# Design review: an antibody Fv against a SpoIIAA-like protein

The starting design is an antibody Fv modelled against the helices and neighbouring loops of a SpoIIAA-like protein from Reichenbachiella. All structures and binding outcomes here are computed, and none has been measured.

Target: MSVEIISYKDISIIYTNLSGLAKEEGFEVLQEAVDVISQYPPKSVYSLINVEGIKINSAFIDEIKRVGKSNAPYVKGTAAVGLTSMTKLIARTMIKFTGRKAELFDTVEDAKEWLYLVHMGEK

Starting design: VH: EVQLVQSGAEVKKPGSSVKVSCKASGYSFRESIFSWVRQAPGQGLEWMGVIVVALGTTNYAQKFQGRVTITADESTSTAYMELSSLRSEDTAVYYCARLIVLSENLGYYWGQGTLVTVSS VL: NFMLTQPHSVSESPGKTVTISCTRSSGSIDITFVQWYQQRPGSAPTTVIYEDNKRPSGVPDRFSGSIDSSSNSASLTISGLKTEDEADYYCQSYDDNRIYLVFGGGTKLTVL

Folding the sequences together gives this model.
């Protein structure tokens, strides 16, 4: 329900958990994540976003775009879980166009492993 | 302005193939997700498959798997649907439908349709 | 997969309001968005509602969409009916995990 710092294989991941939230609560948590991430050195953050169980509309996608732009100077890699159907394709297309180090996963565990591999220079 | 202009009507013999084109204008072509949808005479809308232009990925309805090929040509801003081994029950109007994924409006834009008649 | 069930036909008088239902057979209607298309005879479909309840530019505000979670259905409501609204109407949603478009069977609207 909130922004957390979690540990995985000697890296810290900023975990933004939006699962089960109402849309307005989700906007607040996304802004909280922006505020937390901005306190880190440039290009030092591994970010994981969980949107499981949220029906993502175009307004929420626009907010994700804004947040992603705000976070870009600080983030080395971003993983997301919980995207399905058309929203997953939209997100993958956005990633392709922006060239950002971001990827979508089916599980939080696969997302954590990918962020570790980014850290190790293997992704 | 978003426009989708499809190729003209075709009359085909059973066992042959047809390739329908859909030329898109407005926004970057790479922002497109194209679905192909057909409508047999007096019938409803039937989804055939999809291509995500930026990713190059396709997905086809099981009914058409093995007979349909959906492609896109970025240099001409044109999507294509090819249906092989045509049968009389493939007689239908074939539509392309476009989503523009980086736009604020995620509604489909539809082509004018292409009538394909399969008869001997 | 699931089915989207629509009434075969509905009719109503000019100036009145009609509601067309779209019921999902399994899984929740709330998981993915519902679109609505209008198809006049001899014409291509056009989008009148996307993302459950949004109208594309140029679609009159007398067209509205809604979701009823308790009946697992979506609805298209057309108020102030005009004779030009006489058309076939299709609902559409997406498979929960894959990029499959699922269409309803369509509803013929007659404006008497």
């Amino acid at each position: 329900m909130s922004v957390e710092i979690i540990s995985y294989k000697d890296i810290s991941i900023i975990y933004t958990n939006l699962s089960g939230l109402a849309k307005e609560e989700g906007f607040e948590v996304l802004q909280e994540a922006v505020d937390v991430i901005s306190q880190y050195p440039p290009k030092s953050v591994y970010s994981l976003i969980n949107v499981e169980g949220i029906k993502i509309n175009s307004a929420f996608i626009d907010e994700i775009k804004r947040v992603g732009k705000s976070n870009a100077p600080y983030v080395k890699g971003t993983a997301a879980v919980g995207l399905t159907s058309m929203t997953k394709l939209i997100a993958r297309t956005m990633i392709k166009f922006t060239g950002r180090k971001a990827e979508l996963f089916d599980t939080v565990e696969d997302a954590k492993e990918w962020l570790y591999l980014v850290h190790m220079g293997e992704k | 302005e978003v426009q989708l202009v499809q190729s003209g009507a075709e009359v085909k013999k059973p066992g042959s193939s047809v390739k329908v084109s859909c030329k898109a204008s407005g926004y970057s072509f790479r922002e497109s997700i194209f679905s192909w949808v057909r409508q047999a005479p007096g019938q409803g809308l039937e989804w055939m498959g999809v291509i995500v232009v930026a990713l190059g990925t396709t997905n086809y309805a099981q009914k058409f798997q093995g007979r349909v090929t959906i492609t896109a040509d970025e240099s001409t801003s044109t999507a294509y649907m090819e249906l092989s081994s045509l049968r009389s029950e493939d007689t239908a109007v074939y539509y392309c439908a476009r989503l523009i994924v980086l736009s604020e409006n995620l509604g489909y834009y539809w082509g004018q349709g292409t009538l394909v008649t399969v008869s001997s | 997969n699931f089915m989207l069930t629509q009434p075969h036909s509905v009719s109503e008088s000019p100036g009145k309001t009609v509601t067309i239902s779209c019921t999902r057979s399994s899984g929740s209607i709330d998981i993915t968005f519902v679109q609505w298309y209008q198809q006049r005879p001899g014409s291509a479909p056009t989008t009148v509602i996307y993302e459950d309840n949004k109208r594309p530019s140029g679609v009159p505000d007398r067209f509205s969409g809604s979701i009823d979670s308790s009946s697992n259905s979506a609805s298209l409501t057309i108020s102030g009916l005009k004779t030009e609204d006489e058309a076939d109407y299709y609902c559409q949603s997406y498979d929960d995990n894959r990029i499959y478009l699922v269409f309803g069977g369509g509803t013929k609207l007659t404006v008497l």

Numbering is sequential along each chain, and binder residues are marked heavy or light.

The heavy chain covers a largely hydrophobic helix: heavy I33, V52, V101 and L102 meet target M86, L89, I90, T93 and F97. The light chain takes the more polar ground. Light F33 lies along the target's K55–N57 loop, light D52 forms a salt bridge with target K55, and light E51 and K54 hydrogen-bond to target S58. The CDR-L3 backbone bonds to target T84 and S85.

## 1. Light N97K

The predicted interface with light N97K is likely better than that of the start. In CDR-L3, asparagine grazes target T84 and S85, while lysine only brushes S85. The gains appear elsewhere: light D30 forms a salt bridge with target K55, light L101 meets target M86, and heavy I33 meets target I90. The benefit therefore looks indirect. This variant becomes the baseline.

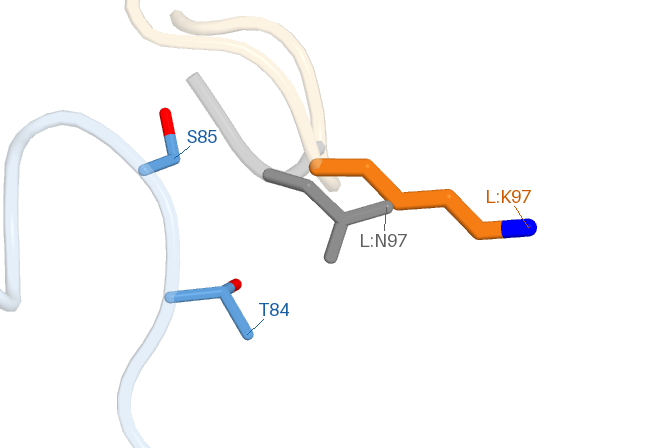
Light N97K beside target T84 and S85, with the old side chain gray, the new one orange and target residues blue. These views use one predicted model apiece and draw its polar contacts as dashes; some don't hold up in repeat predictions, and the text doesn't count them.

## 2. Heavy E31Y/V52T and light K97R

Heavy E31Y/V52T with light K97R seems to leave predicted affinity intact. Tyrosine rests on target F97 as glutamate does. Threonine, a polar counterpart of valine, loosens the contact with target L89, while arginine adds a hydrogen bond between its backbone and that of target S85. Heavy I33 picks up target L89, but light D30 loses its salt bridge. Gains and losses may cancel, and the baseline stays.

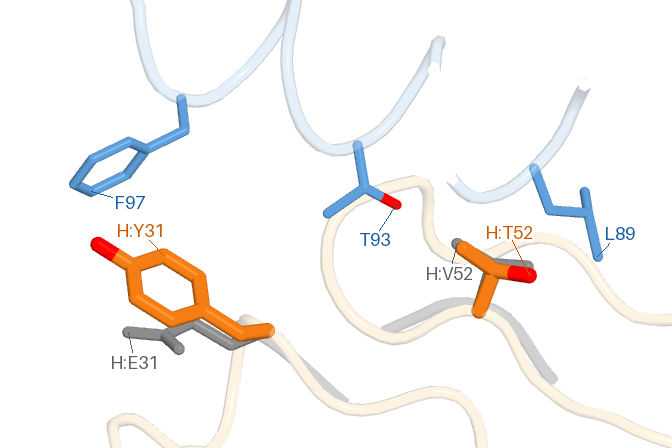
Heavy V52T and E31Y with target L89, T93 and F97.

## 3. Heavy E31Y and light L101M

The modelled affinity of heavy E31Y with light L101M comes out behind the baseline. Tyrosine again lies against target F97, but methionine in CDR-L3 gives up leucine's contact with target M86. Light T32 also loses a backbone hydrogen bond to target K55. Since heavy E31Y appears in the tie of round 2, suspicion falls on the more flexible methionine, though neither swap is tested alone. Both are dropped.

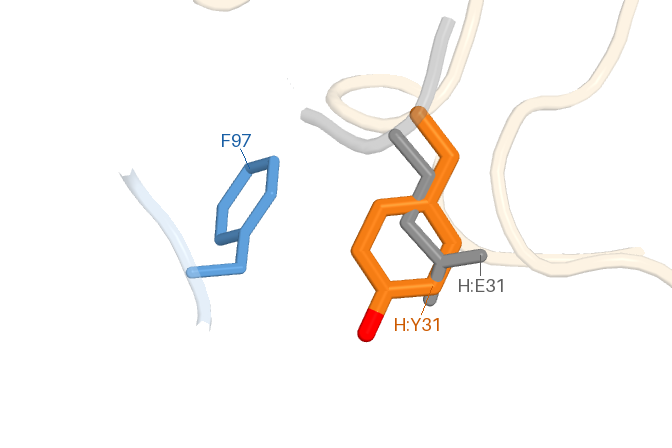
Heavy E31Y next to target F97.

## 4. Heavy L55Q/T57A and light D30W

With heavy L55Q/T57A and light D30W, the computed interface is likely worse than the baseline's. In CDR-H2, leucine lies against target R92 and K96, whose long aliphatic stems can suit a hydrophobic partner. Glutamine merely skims target L89 and R92, and alanine loses threonine's faint touch on L89. Tryptophan leans on target K55 and keeps the backbone bond, but cannot form aspartate's salt bridge. Lost packing and lost charge pairing could both contribute. Nothing is kept.

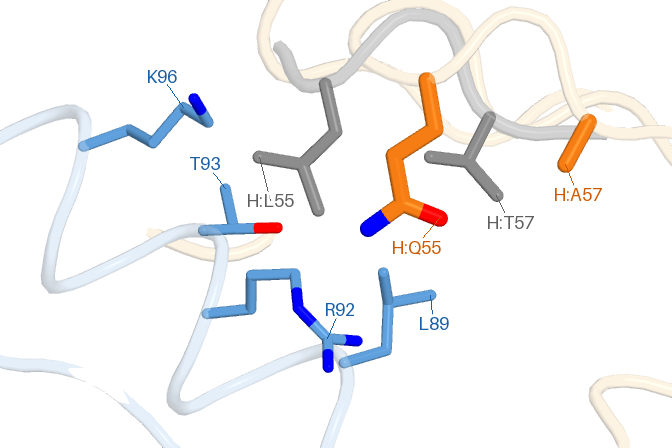
Heavy L55Q/T57A with target L89, R92, T93 and K96.

## 5. Heavy A54I and light Y94D/R98K/I99V

Heavy A54I with light Y94D/R98K/I99V appears to enhance predicted affinity. Where alanine in CDR-H2 reaches only target F97, isoleucine spans T93, K96 and F97. The CDR-L3 contacts change less: light D94 still meets target M86, light K98 keeps the backbone bond to target S85, and light V99 holds target S85 and L89 while releasing M86.

Heavy R30 also no longer sits near the like charge of target K96, although light D30 loses its salt bridge. Fuller hydrophobic coverage and less repulsion are plausible reasons, but no single swap can take the credit. All four enter the baseline.

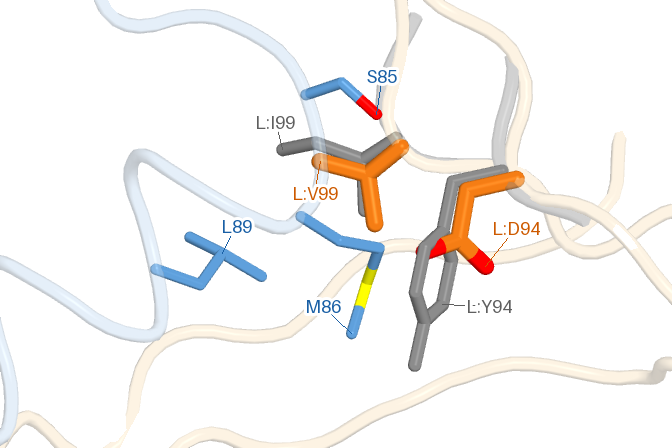
Light I99V and Y94D with target S85, M86 and L89.

## 6. Heavy L55Y and light D30N

The expected affinity of heavy L55Y with light D30N comes out even with the baseline. Tyrosine preserves leucine's packing against target R92 and K96 and adds a hydrogen bond to the R92 backbone. Asparagine keeps the backbone bond to target K55 and adds another hydrogen bond. These extra bonds may only repay the cost of displacing water. The baseline is unchanged.

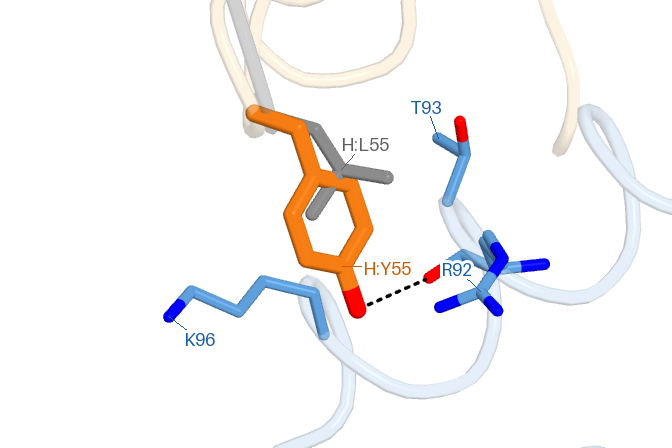
Heavy L55Y with target R92, T93 and K96.

## 7. Heavy E31G and light F33N

Heavy E31G with light F33N gives a predicted interface that is likely better than the baseline's. In CDR-L1, phenylalanine's packing along target K55, I56 and N57 gives way to a hydrogen bond from asparagine to the I56 backbone. Glycine in CDR-H1 gives up most of glutamate's contact with target F97, and light D30 loses its backbone bond. The target's loop may prefer a small polar partner to a ring, though the glycine could matter too. Both swaps carry forward.

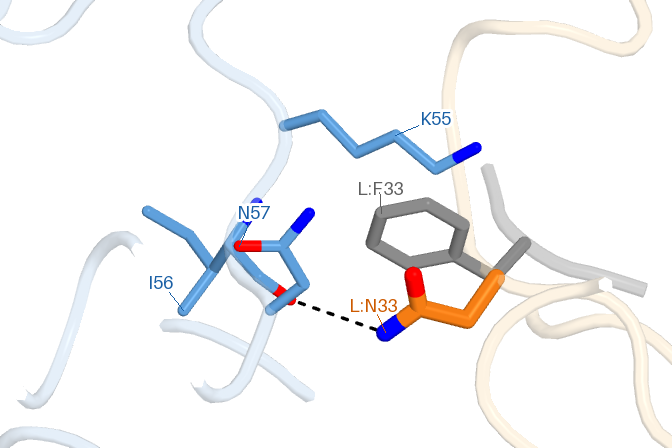
Light F33N beside target K55, I56 and N57.

## 8. Heavy I54A and light N33F/D94Y/K98R

Heavy I54A with light N33F/D94Y/K98R seems to diminish predicted affinity sharply. All four swaps restore starting residues. Alanine retains target K96 but loses T93 and F97, and phenylalanine trades the bond to target I56 for its earlier packing. Tyrosine still meets target M86, arginine makes a backbone bond to target S85, and heavy R30 again approaches target K96. The large drop supports the residues adopted in rounds 5 and 7 as a group, without ranking them. The baseline stands.

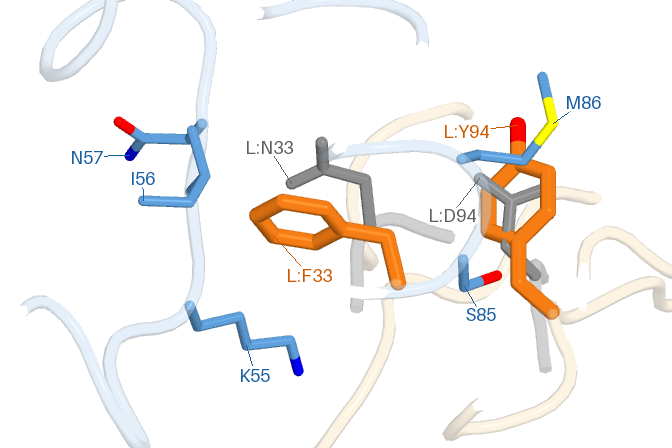
Light N33F/D94Y with target K55, I56, N57, S85 and M86.

## 9. Heavy S28T and light T32N

In computed affinity, heavy S28T with light T32N is level with the baseline. Threonine in CDR-H1 touches target F97 more lightly than serine does, and light position 32 only grazes target K55 with either side chain. Light D30 and K98 regain backbone bonds to target K55 and S85, with no evident net benefit. Neither swap is kept.

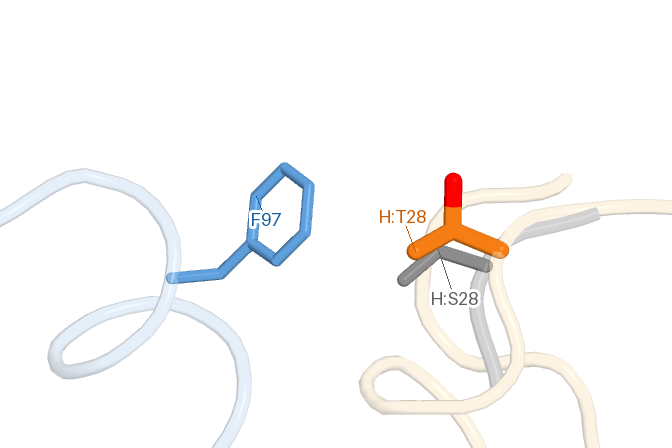
Heavy S28T near target F97.

## 10. Heavy G107R and light T32N/D95E

The modelled interface for heavy G107R with light T32N/D95E likely improves on the baseline. This time light N32 links two target loops, bonding through its backbone to K55 while hydrogen-bonding to and resting against T84. Light E95 gives up aspartate's backbone bond to target S85, and light D96 loses its bond to target T84. Heavy position 107, in CDR-H3, has no lasting contact before or after.

The same asparagine makes none of these bonds in round 9, so its role probably depends on the accompanying swaps, perhaps through a shift in the binder's loops. All three join the baseline.

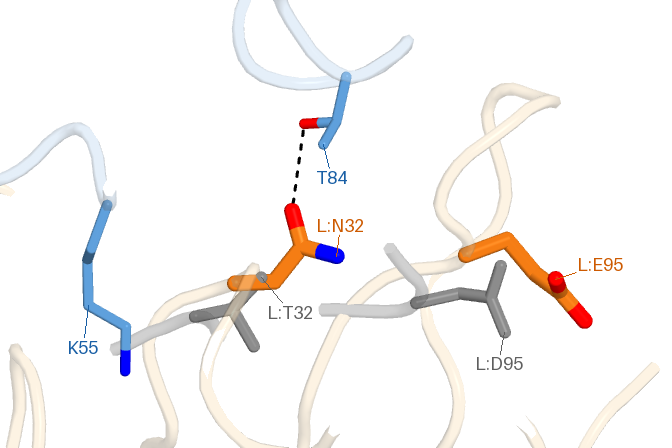
Light T32N/D95E with target K55 and T84.

## 11. Light K98S

Light K98S appears to leave expected affinity unchanged. Lysine and serine both bond to target S85 through the binder's backbone, which suggests that the long charged side chain adds little here. The baseline keeps lysine.

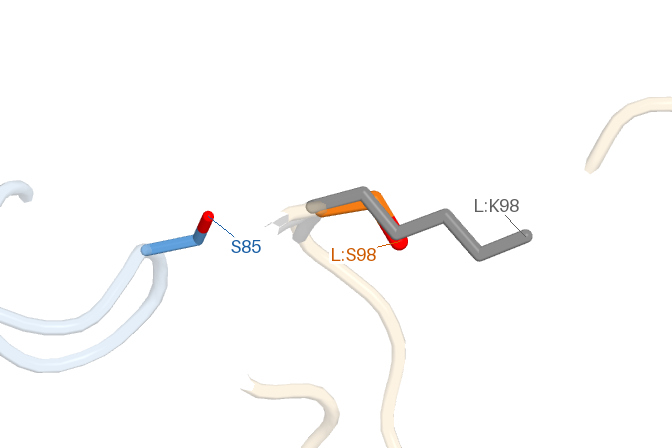
Light K98S beside target S85.

## 12. Heavy E104S

Set against the baseline, heavy E104S comes out even in predicted affinity. The CDR-H3 glutamate only brushes target S58, whereas serine makes a backbone hydrogen bond to it. Neither that bond nor the removed charge seems to count for much at this lightly engaged position. Glutamate stays.

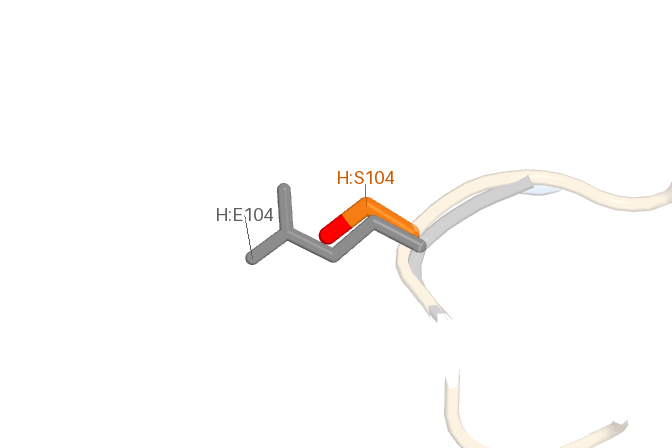
Heavy E104S, with no target residue close enough to be drawn.

## 13. Heavy I33F

The computed interface with heavy I33F is likely equal to the baseline's. The larger CDR-H1 side chain keeps target L89 and I90 and extends to M86. Around it, heavy L102 takes over target M94 from heavy V101, heavy L99 loses target I90, and light N32 stops resting on target T84. The ring seems to redistribute packing more than add to it, and isoleucine remains.

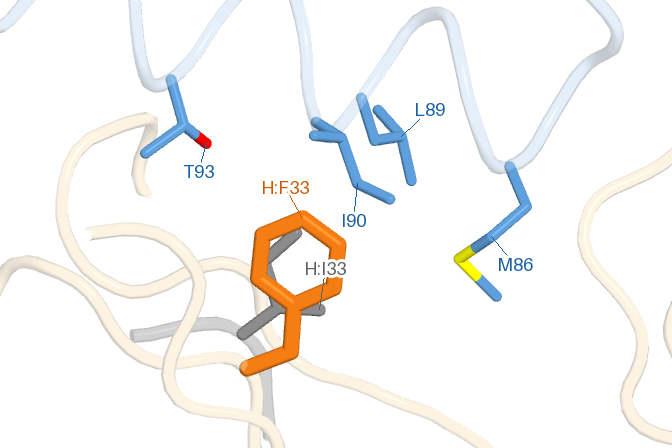
Heavy I33F with target M86, L89, I90 and T93.

## 14. Heavy R30S/V52A

Heavy R30S/V52A seems to preserve modelled affinity. Arginine has no stable target contact in this baseline, and serine only skims target T93 and F97. Alanine still meets target L89, while heavy T57 and L55 gain contacts with target L89 and T93 respectively, perhaps compensating for the smaller side chain. Neither swap is adopted.

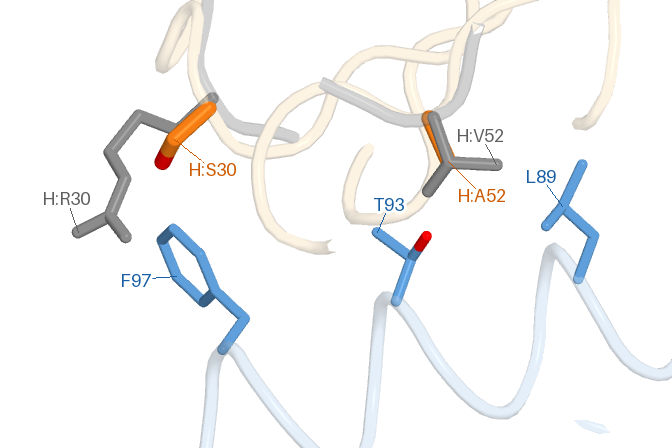
Heavy V52A and R30S with target L89, T93 and F97.

## The resulting design and what the target wants

The best design is the baseline from round 10, predicted to bind far better than the start. It carries heavy E31G/A54I/G107R and light T32N/F33N/Y94D/D95E/N97K/R98K/I99V.

Final design: VH: EVQLVQSGAEVKKPGSSVKVSCKASGYSFRGSIFSWVRQAPGQGLEWMGVIVVILGTTNYAQKFQGRVTITADESTSTAYMELSSLRSEDTAVYYCARLIVLSENLRYYWGQGTLVTVSS VL: NFMLTQPHSVSESPGKTVTISCTRSSGSIDINNVQWYQQRPGSAPTTVIYEDNKRPSGVPDRFSGSIDSSSNSASLTISGLKTEDEADYYCQSDEDKKVYLVFGGGTKLTVL

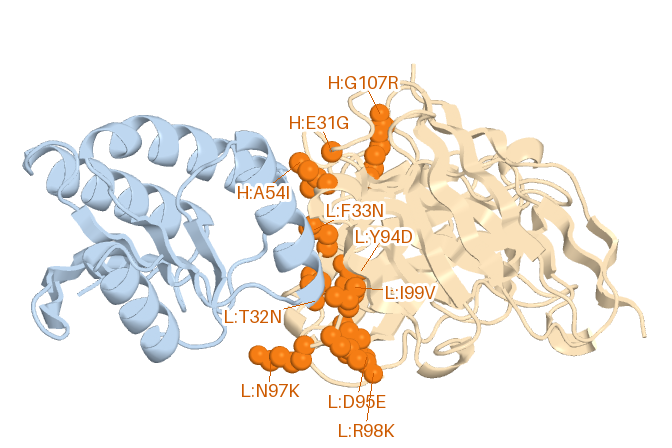
The final complex, with the target pale blue, the binder pale orange and side chains that differ from the start as orange spheres.

The predictions favor hydrophobic coverage of the target helix from L89 to F97, supplied by heavy I33, V52, I54, L55, L99, V101 and L102. The better designs have isoleucine at heavy 54, spanning target T93, K96 and F97. At heavy 55, either leucine or tyrosine covers target R92 and K96, and heavy 33 and 52 tolerate some change in size.

Around the target's loops, the predictions favor compact polar partners: light N33 for the backbone of target I56, light N32 for target K55 and T84, light D52 for the charge of target K55, and light E51 and K54 for target S58. CDR-L3 bonds to target S85 through its backbone, which leaves some freedom at light 98. Lysine at light 97 is the only swap predicted to help on its own, so the other adopted swaps are best kept in their groups.

The predictions argue most strongly against restoring heavy A54 and light F33, Y94 and R98 together. Glutamine at heavy 55, alanine at heavy 57, tryptophan at light 30 and methionine at light 101 also warrant caution, although each appears only in a losing combination. An extra hydrogen bond or a larger side chain does not reliably raise predicted affinity.